The target is a bacterial redoxin domain-containing protein.

Target sequence: MSSDFTVKVFFRGDWCPWCSGYLKDFNEQALHKIQELNGKVVGITSQAGNQSQKELGLNFDIQIDEENIEAKKYGIFITPKAETPLNDVDGIYPNGMLQPGVVIEDSEGKILYKWAIIPSEMNLGGASDRPLVRDIVSSLEEILKGQESGNSFNKTDMNYLERNHPKNTKRFKPTLPL

Starting minibinder: NSRYGGPPWTMEDILERLEKVVDKFLRKLETIKRKYGGDPELVREAFEDFVEDVFMVLKVAERRQ

Backbone model:
């Protein structure tokens, strides 16, 4: 009954249209294939009171990570609370807002795939500049077959950023958790 | 406790917050012009950031009702 691996989809919140579209892409394009491979999908957000699963009709769970325990474990960038949108009105992000990323981890804790946004000093990036969900699934299939992936974490993330954000690549390079 | 909670925003509250969002967007455009030569990819990213801010304002307004 336990899954062989988990696809962890880190996202800003239910207000974020790019995040919502990406979650729907996982739900519609990838979830069935991931489940066939004995994996599962979980969305992870720092947003207290997140409603993405209900509002979008997702067939996978959302984990609310208010303390950013999961985000810190994998080196997902966390926008400080004082810099989050509307931080002075309510306590939506009590410990800061994690930024988008995808981490795939097997049952032994091995990282099979990782991509993550590191926003620039102008807090730019991580809207439309994300790896295609189907490319992530293709990489996962190759890795699970014991094949070296041509869409490996560093290779795929860098090529995507270089094509779409060439002058910002140093600010969008993934940070590996150590 | 006070997540999305609190009194509903009036139209004036919403407009005030949207004005701040517009001001932030314009400041980013000025920085892109001055420091980054008006790079069109950065302009697009700044616009996407602006769209996200607008959606955030509207989402909070909706949930406070």
């Amino acid at each position: 009954m336990s899954s062989d691996f988990t696809v962890k989809v880190f996202f800003r919140g239910d207000w974020c249209p790019w995040c919502s579209g990406y979650l729907k892409d996982f739900n519609e394009q990838a979830l069935h294939k991931i489940q066939e491979l004995n994996g599962k999908v979980v969305g992870i957000t720092s947003q207290a009171g997140n409603q993405s699963q209900k509002e979008l009709g997702l067939n996978f769970d959302i984990q609310i990570d208010e303390e950013n325990i999961e985000a810190k474990k994998y080196g997902i960038f966390i926008t400080p609370k004082a810099e989050t949108p509307l931080n002075d009105v309510d306590g939506i992000y009590p410990n800061g807002m994690l930024q988008p990323g995808v981490v795939i981890e097997d049952s032994e804790g091995k990282i099979l795939y990782k991509w993550a946004i590191i926003p620039s000093e102008m807090n730019l990036g991580g809207a439309s500049d994300r790896p295609l969900v189907r490319d992530i699934v293709s990489s996962l299939e190759e890795i699970l077959k014991g094949q070296e992936s041509g869409n490996s974490f560093n290779k795929t993330d860098m090529n995507y950023l270089e094509r779409n954000h060439p002058k910002n690549t140093k600010r969008f390079k993934p940070t590996l958790p150590l | 406790n006070s997540r999305y909670g609190g009194p509903p925003w009036t139209m004036e509250d919403i407009l005030e917050r949207l004005e701040k969002v517009v001001d932030k967007f314009l400041r980013k455009l000025e920085t892109i012009k001055r420091k980054y030569g008006g790079d069109p990819e950065l302009v697009r990213e700044a616009f996407e950031d602006f769209v996200e801010d607008v959606f955030m304002v509207l989402k909070v307004a909706e949930r406070r009702q």

All structures and binding changes below come from computational prediction, not from measurement.

Round 1 tries R17K/R64F, which will presumably bind more weakly than the current lead, the starting design. On binder helix 1, K17 grazes target L86 and V89 just as the arginine does. On helix 2, F64 gives up a positive charge and a faint touch on V89. Binder W9 picks up L86, but binder R3 loses target A48 and its salt bridge to E66, which may be the real cost. Neither change is kept.

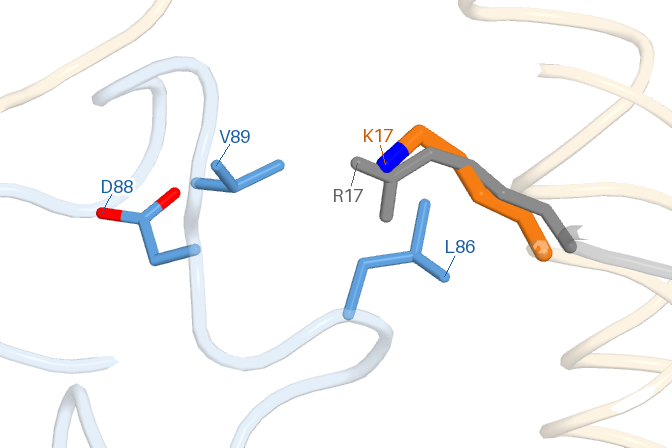
R17K near target L86, D88 and V89, with the old side chain gray, the new one orange and target residues blue. The close-ups each come from a single predicted structure, whose polar contacts are dashed; some don't hold up in repeat predictions, and the text doesn't count them.

Round 2 is R44K/R63Y, and predicted binding is impaired. The shorter K44 drops the hydrogen bond that arginine makes to target S128. Binder Y63 still hydrogen-bonds to target D14 and E55 and leans on Q51, but a neutral side chain cannot replace R63's salt bridges to those acids. Binder R3 also trades A48 and E66 for Q51. Any of these could contribute, and the lead stands.

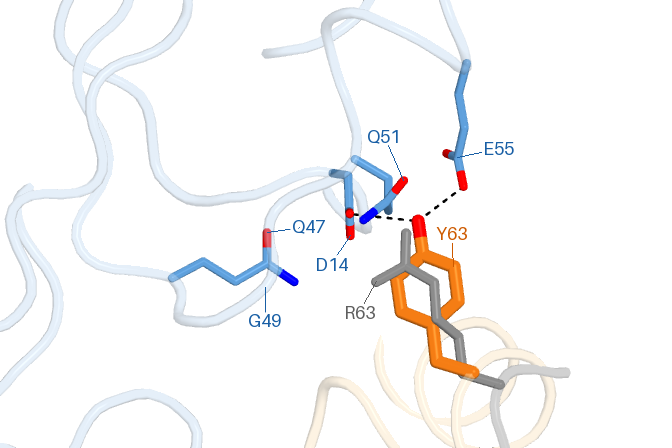
R63Y with target D14, Q51 and E55.

Under E48D/R63Q in round 3, modelled affinity goes down. Binder D48 keeps target W18 and the hydrogen bond to S128 but, being a carbon shorter, no longer reaches A127. Binder Q63 makes no lasting contact, leaving target D14 and E55 without their positive partner. New contacts from binder Y4 and F55 apparently don't compensate, so both changes are dropped.

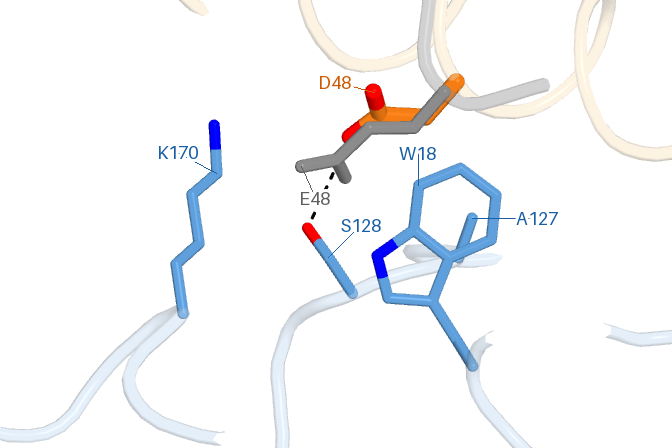
E48D with target W18, A127 and S128.

Computed affinity following A46M/R64W, round 4, turns out lower. Binder M46 reaches target M122, which alanine does not, and W64 only brushes V89, much like arginine. The rest echoes round 1: an aromatic at 64 comes with binder W9 meeting L86 and binder R3 losing A48 and E66. The extra hydrophobic contact seems not to cover that loss, and the lead stays.

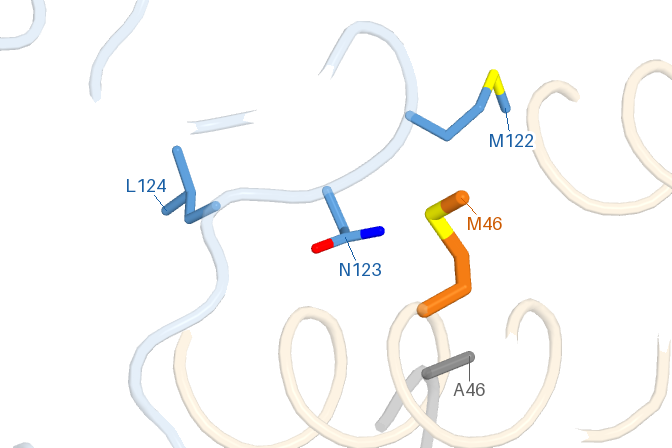
A46M beside target M122, N123 and L124.

For round 5, S2T/E41R/E45D, we'd expect binding on par with the current lead's. Binder E45 sits near a like charge, target D129, whereas D45 lies against L124 and G125 and pairs with R171. Binder R41 settles against target H165, binder F55 gains L176 and P177, and T2 stays peripheral. However, binder R44 loses its hydrogen bond to S128. Gains and losses may cancel, and nothing is carried forward.

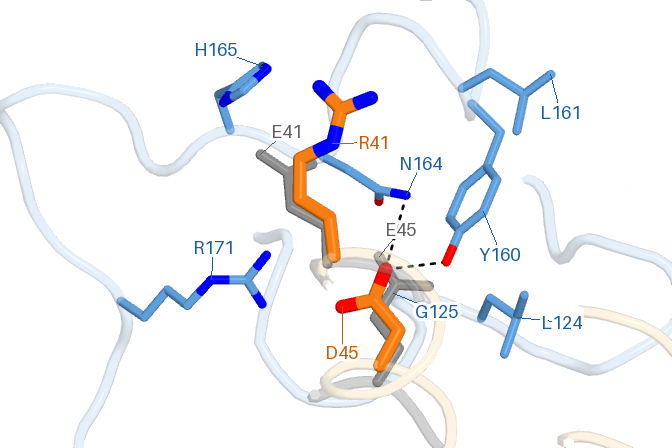
E45D and E41R with target L124, G125, H165 and R171.

Round 6's D53G/V57I variant will presumably bind about as well as the current lead. Binder D53 only skims target P85, so glycine has little contact to lose, and I57 covers target L86 as valine does. Both branched hydrophobics appear to suit that leucine, with no evident reward for the extra carbon. The lead is unchanged.

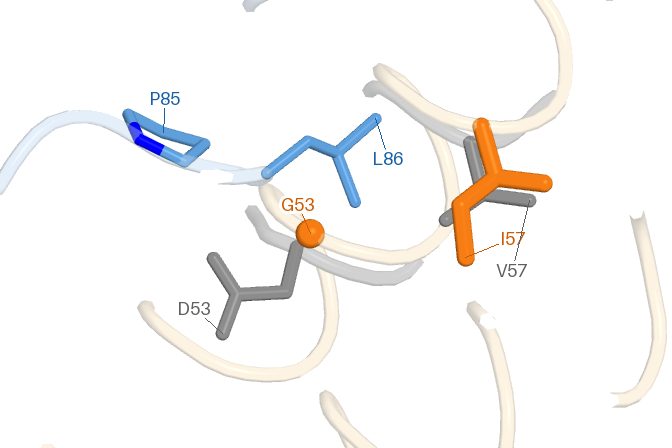
V57I and D53G next to target P85 and L86.

Round 7 brings R3E/R64H, and binding is predicted to suffer. In the binder's N-terminal loop, R3 rests on target A48 and pairs with E66, while E3 does neither and merely grazes Q51. An acid is plausibly a poor match for a site near E66. Binder H64 swaps a faint touch on V89 for one on D90. The pair is discarded.

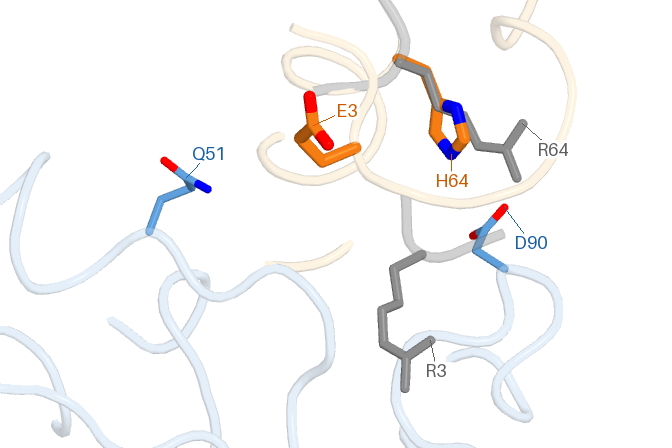
R3E and R64H with target Q51 and D90, the old binder laid onto the new pose.

With E45N/M56T in round 8, computed affinity falls. Binder N45 removes the like-charge pairing with target D129 and contacts N123, which looks harmless. But binder M56 spans a hydrophobic patch of target W15, P85 and L86, and the short, polar threonine no longer reaches W15. That is the likelier culprit, though the changes aren't tested separately. Neither is kept.

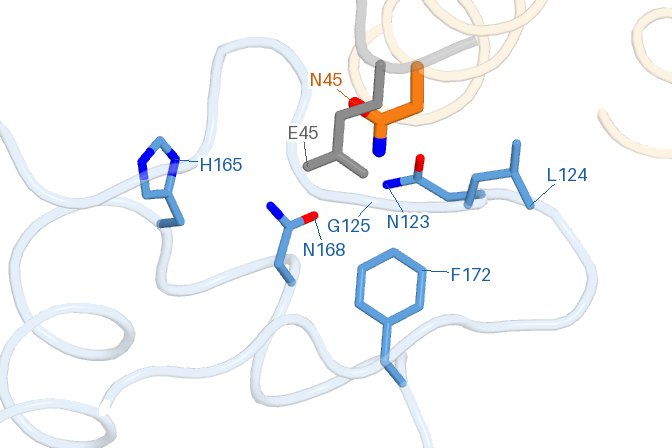
E45N among target N123, L124 and G125.

Predicted affinity after round 9's D53E/F55K comes out lower. The longer E53 sits more firmly on target P85, binder K55 still contacts P17, and binder E52 gains C16, so the contacts alone don't explain the drop. My guess is that a flexible, charged lysine is a poorer partner for the proline ring than a flat aromatic. The lead stays.

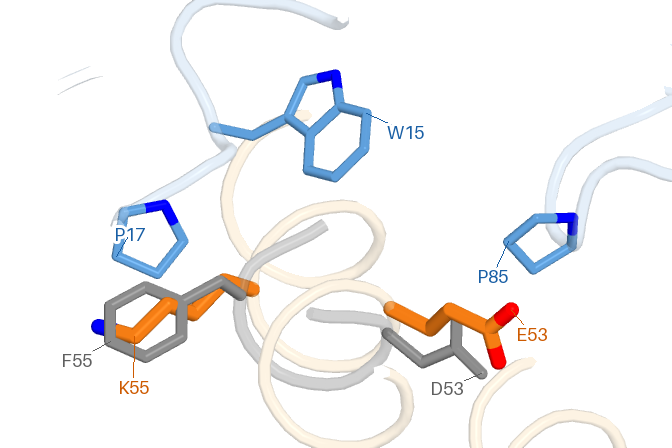
F55K and D53E with target W15, P17 and P85.

For L42M/E52V/K59R in round 10, we'd expect weaker binding than the current lead's. Binder V52 still touches target W15 and W18 and adds A127, but cannot make glutamate's salt bridge to R12 or hydrogen bond to W18. Binder R59 keeps W15 yet loses the salt bridge to target E55, and binder R44 lets go of S128. M42 gains target L124, but the lost polar pairings probably outweigh it, and the set is dropped.

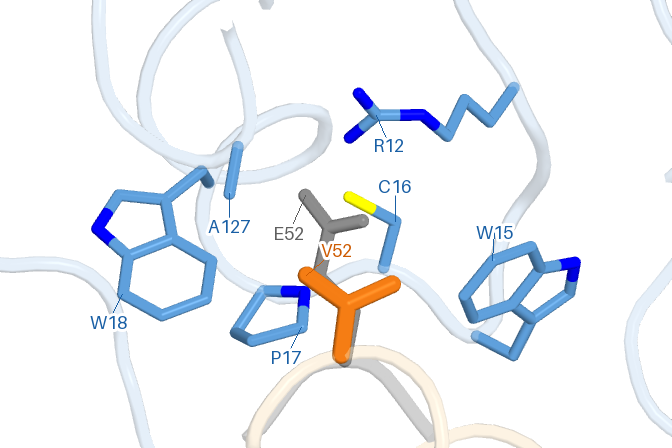
E52V with target R12, W15, W18 and A127.

Round 11's D39G/M56R will presumably weaken binding. Binder loop position 39 has no stable target contact either way. R56 keeps target W15, hydrogen-bonds to the P85 backbone and forms a salt bridge with D88, but gives up methionine's snug contact with P85 and L86. Together with round 8, this suggests the patch prefers nonpolar coverage to new polar bonds. The lead is retained.

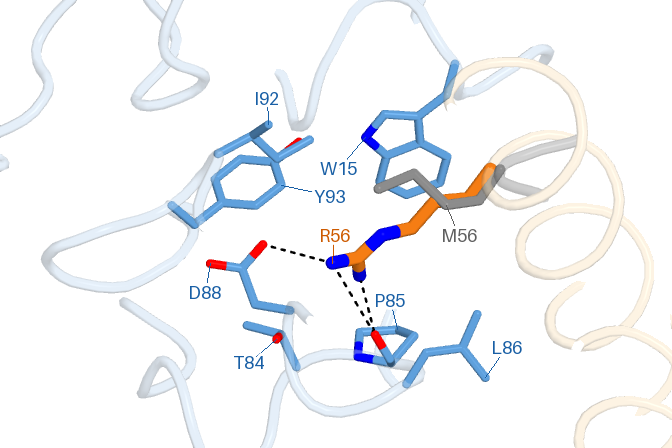
M56R with target W15, P85, L86 and D88.

Round 12 is L42F/E48K/K59E, and modelled binding is severely impaired. Binder K48 finds target D129 but abandons W18, A127 and S128. Binder E59 stays on W15 but puts an acid where lysine pairs with target E55, and F42 contacts M122. The whole pose shifts, with binder E52 leaving W15, R44 leaving S128 and R63 leaving Q51. The charge reversals are the likely cause, and nothing is kept.

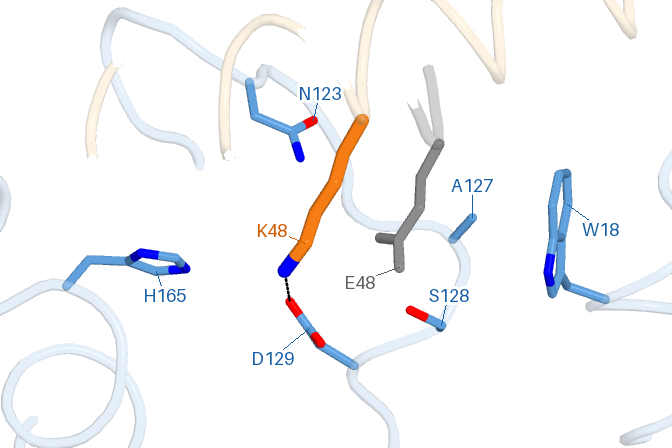
E48K with target W18, A127, S128 and D129.

Under E48W/E52I in round 13, predicted affinity drops sharply. Both new side chains touch target W18, and I52 also touches W15, so they look like sensible partners for tryptophans. Yet the salt bridge to target R12 and the hydrogen bonds to W18 and S128 all disappear. As in round 10, this site seems to need glutamate's polar tip as well as its carbon chain. The lead stands.

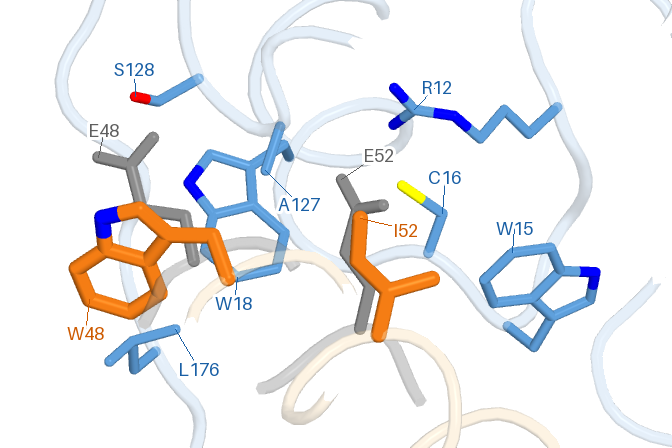
E52I and E48W with target R12, W15, W18 and S128.

Computed affinity following D39W/R64V, round 14, turns out far lower. Neither binder residue 39 holds a steady target contact, and V64 loses only a glancing one with V89, so the contacts don't account for a drop this large. An effect on the binder's own loop or helix is possible, but that is speculation. Both changes are dropped.

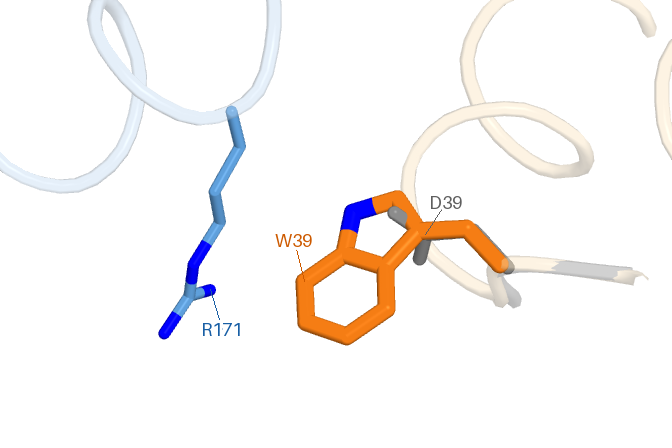
D39W near target R171, the old binder laid onto the new pose.

For round 15, E45F/D53N, we'd expect stronger binding than the current lead's. Binder F45 replaces the acid beside target D129 with a ring that nestles against L124, D129 and L161. N53 skims P85 as aspartate does, and binder R3 gains a backbone hydrogen bond with target D90. Since D45 and N45 brought no gain in their rounds, hydrophobic contact may matter beyond relieving repulsion, though N53's share can't be separated. This becomes the current lead.

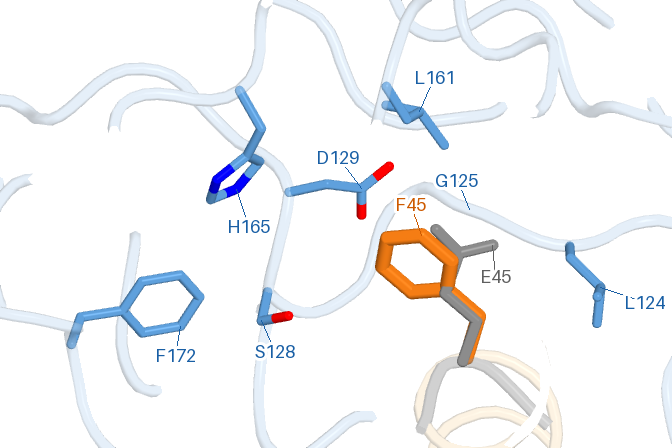
E45F with target L124, D129 and L161.

Round 16 adds N1Q/S2R/F55Y, which will presumably leave binding on par with the new lead's. Binder positions 1 and 2 make at most fleeting contact around target G91, before and after. Y55 rests on target P17 as phenylalanine does, consistent with the ring being what counts there. Binder E48 gains a hydrogen bond to the S128 backbone without evident benefit, and the changes aren't carried forward.

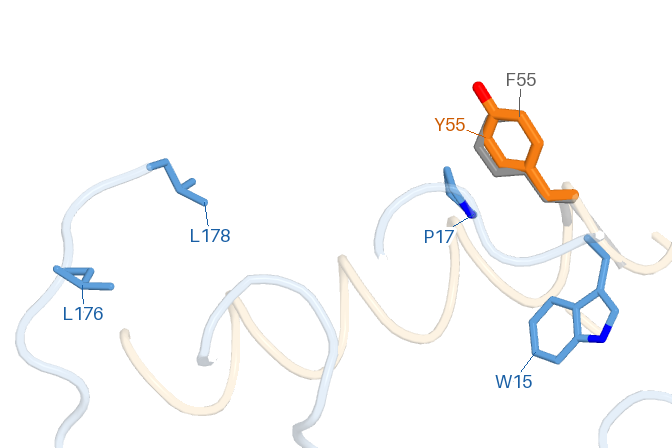
F55Y with target W15, P17, L176 and L178.

Round 17 puts R3I/R17K/M56L on the current lead, and predicted binding is improved. Binder L56 loses a contact with target I92 but covers W15, P85 and L86, the full patch that threonine and arginine could not. K17 now rests properly on L86. I3 keeps target A48 while giving up the E66 salt bridge and the D90 backbone bond, so that salt bridge is evidently dispensable in this setting. Binder Y4 also loses its hydrogen bond to Q47. Better nonpolar fit around L86 may explain the gain, but no change is isolated. All three are kept.

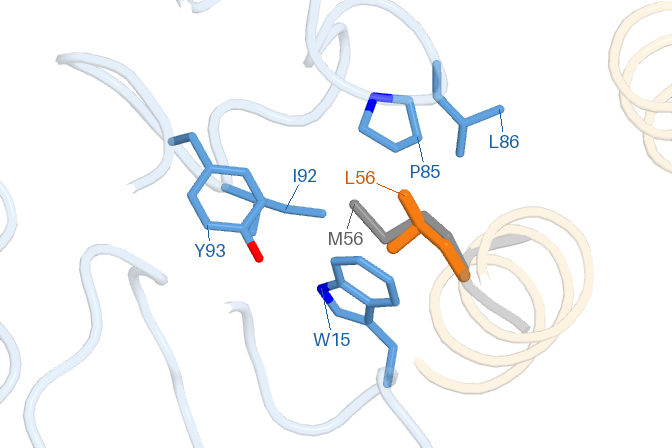
M56L with target W15, P85, L86 and I92.

The best design is therefore R3I/R17K/E45F/D53N/M56L, predicted to bind far better than the start, with a confidently modelled interface.

Final sequence: NSIYGGPPWTMEDILEKLEKVVDKFLRKLETIKRKYGGDPELVRFAFEDFVENVFLVLKVAERRQ

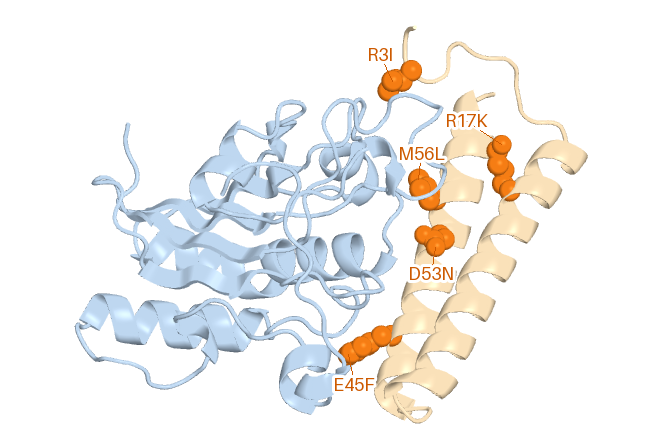
The final complex, with the target pale blue, the binder pale orange and the side chains that differ from the start as orange spheres.

For this target, the predictions favor a binder whose helix 2 mixes nonpolar coverage with specific charges. On the nonpolar side, that means phenylalanine at binder 45 against target L124, an aromatic at 55 on P17, leucine at 56 across W15, P85 and L86, and valine or isoleucine at 57 on L86. On the charged side, it means glutamate at 48 for target W18 and S128, glutamate at 52 for R12 and the tryptophans, lysine at 59 for E55, and arginine at 63 for D14 and E55. Binder K28, T31, I32 and Y36 on helix 1 hold target E121 and M122, though they are never varied.

The predictions disfavor hydrophobics or charge reversals in place of those charged residues, and polar side chains at 56. I'd also keep binder R64: every variant replacing it is predicted to bind more weakly, and it pairs with target D90 in the final model. Since changes always come in groups, each of these single-position preferences remains an inference.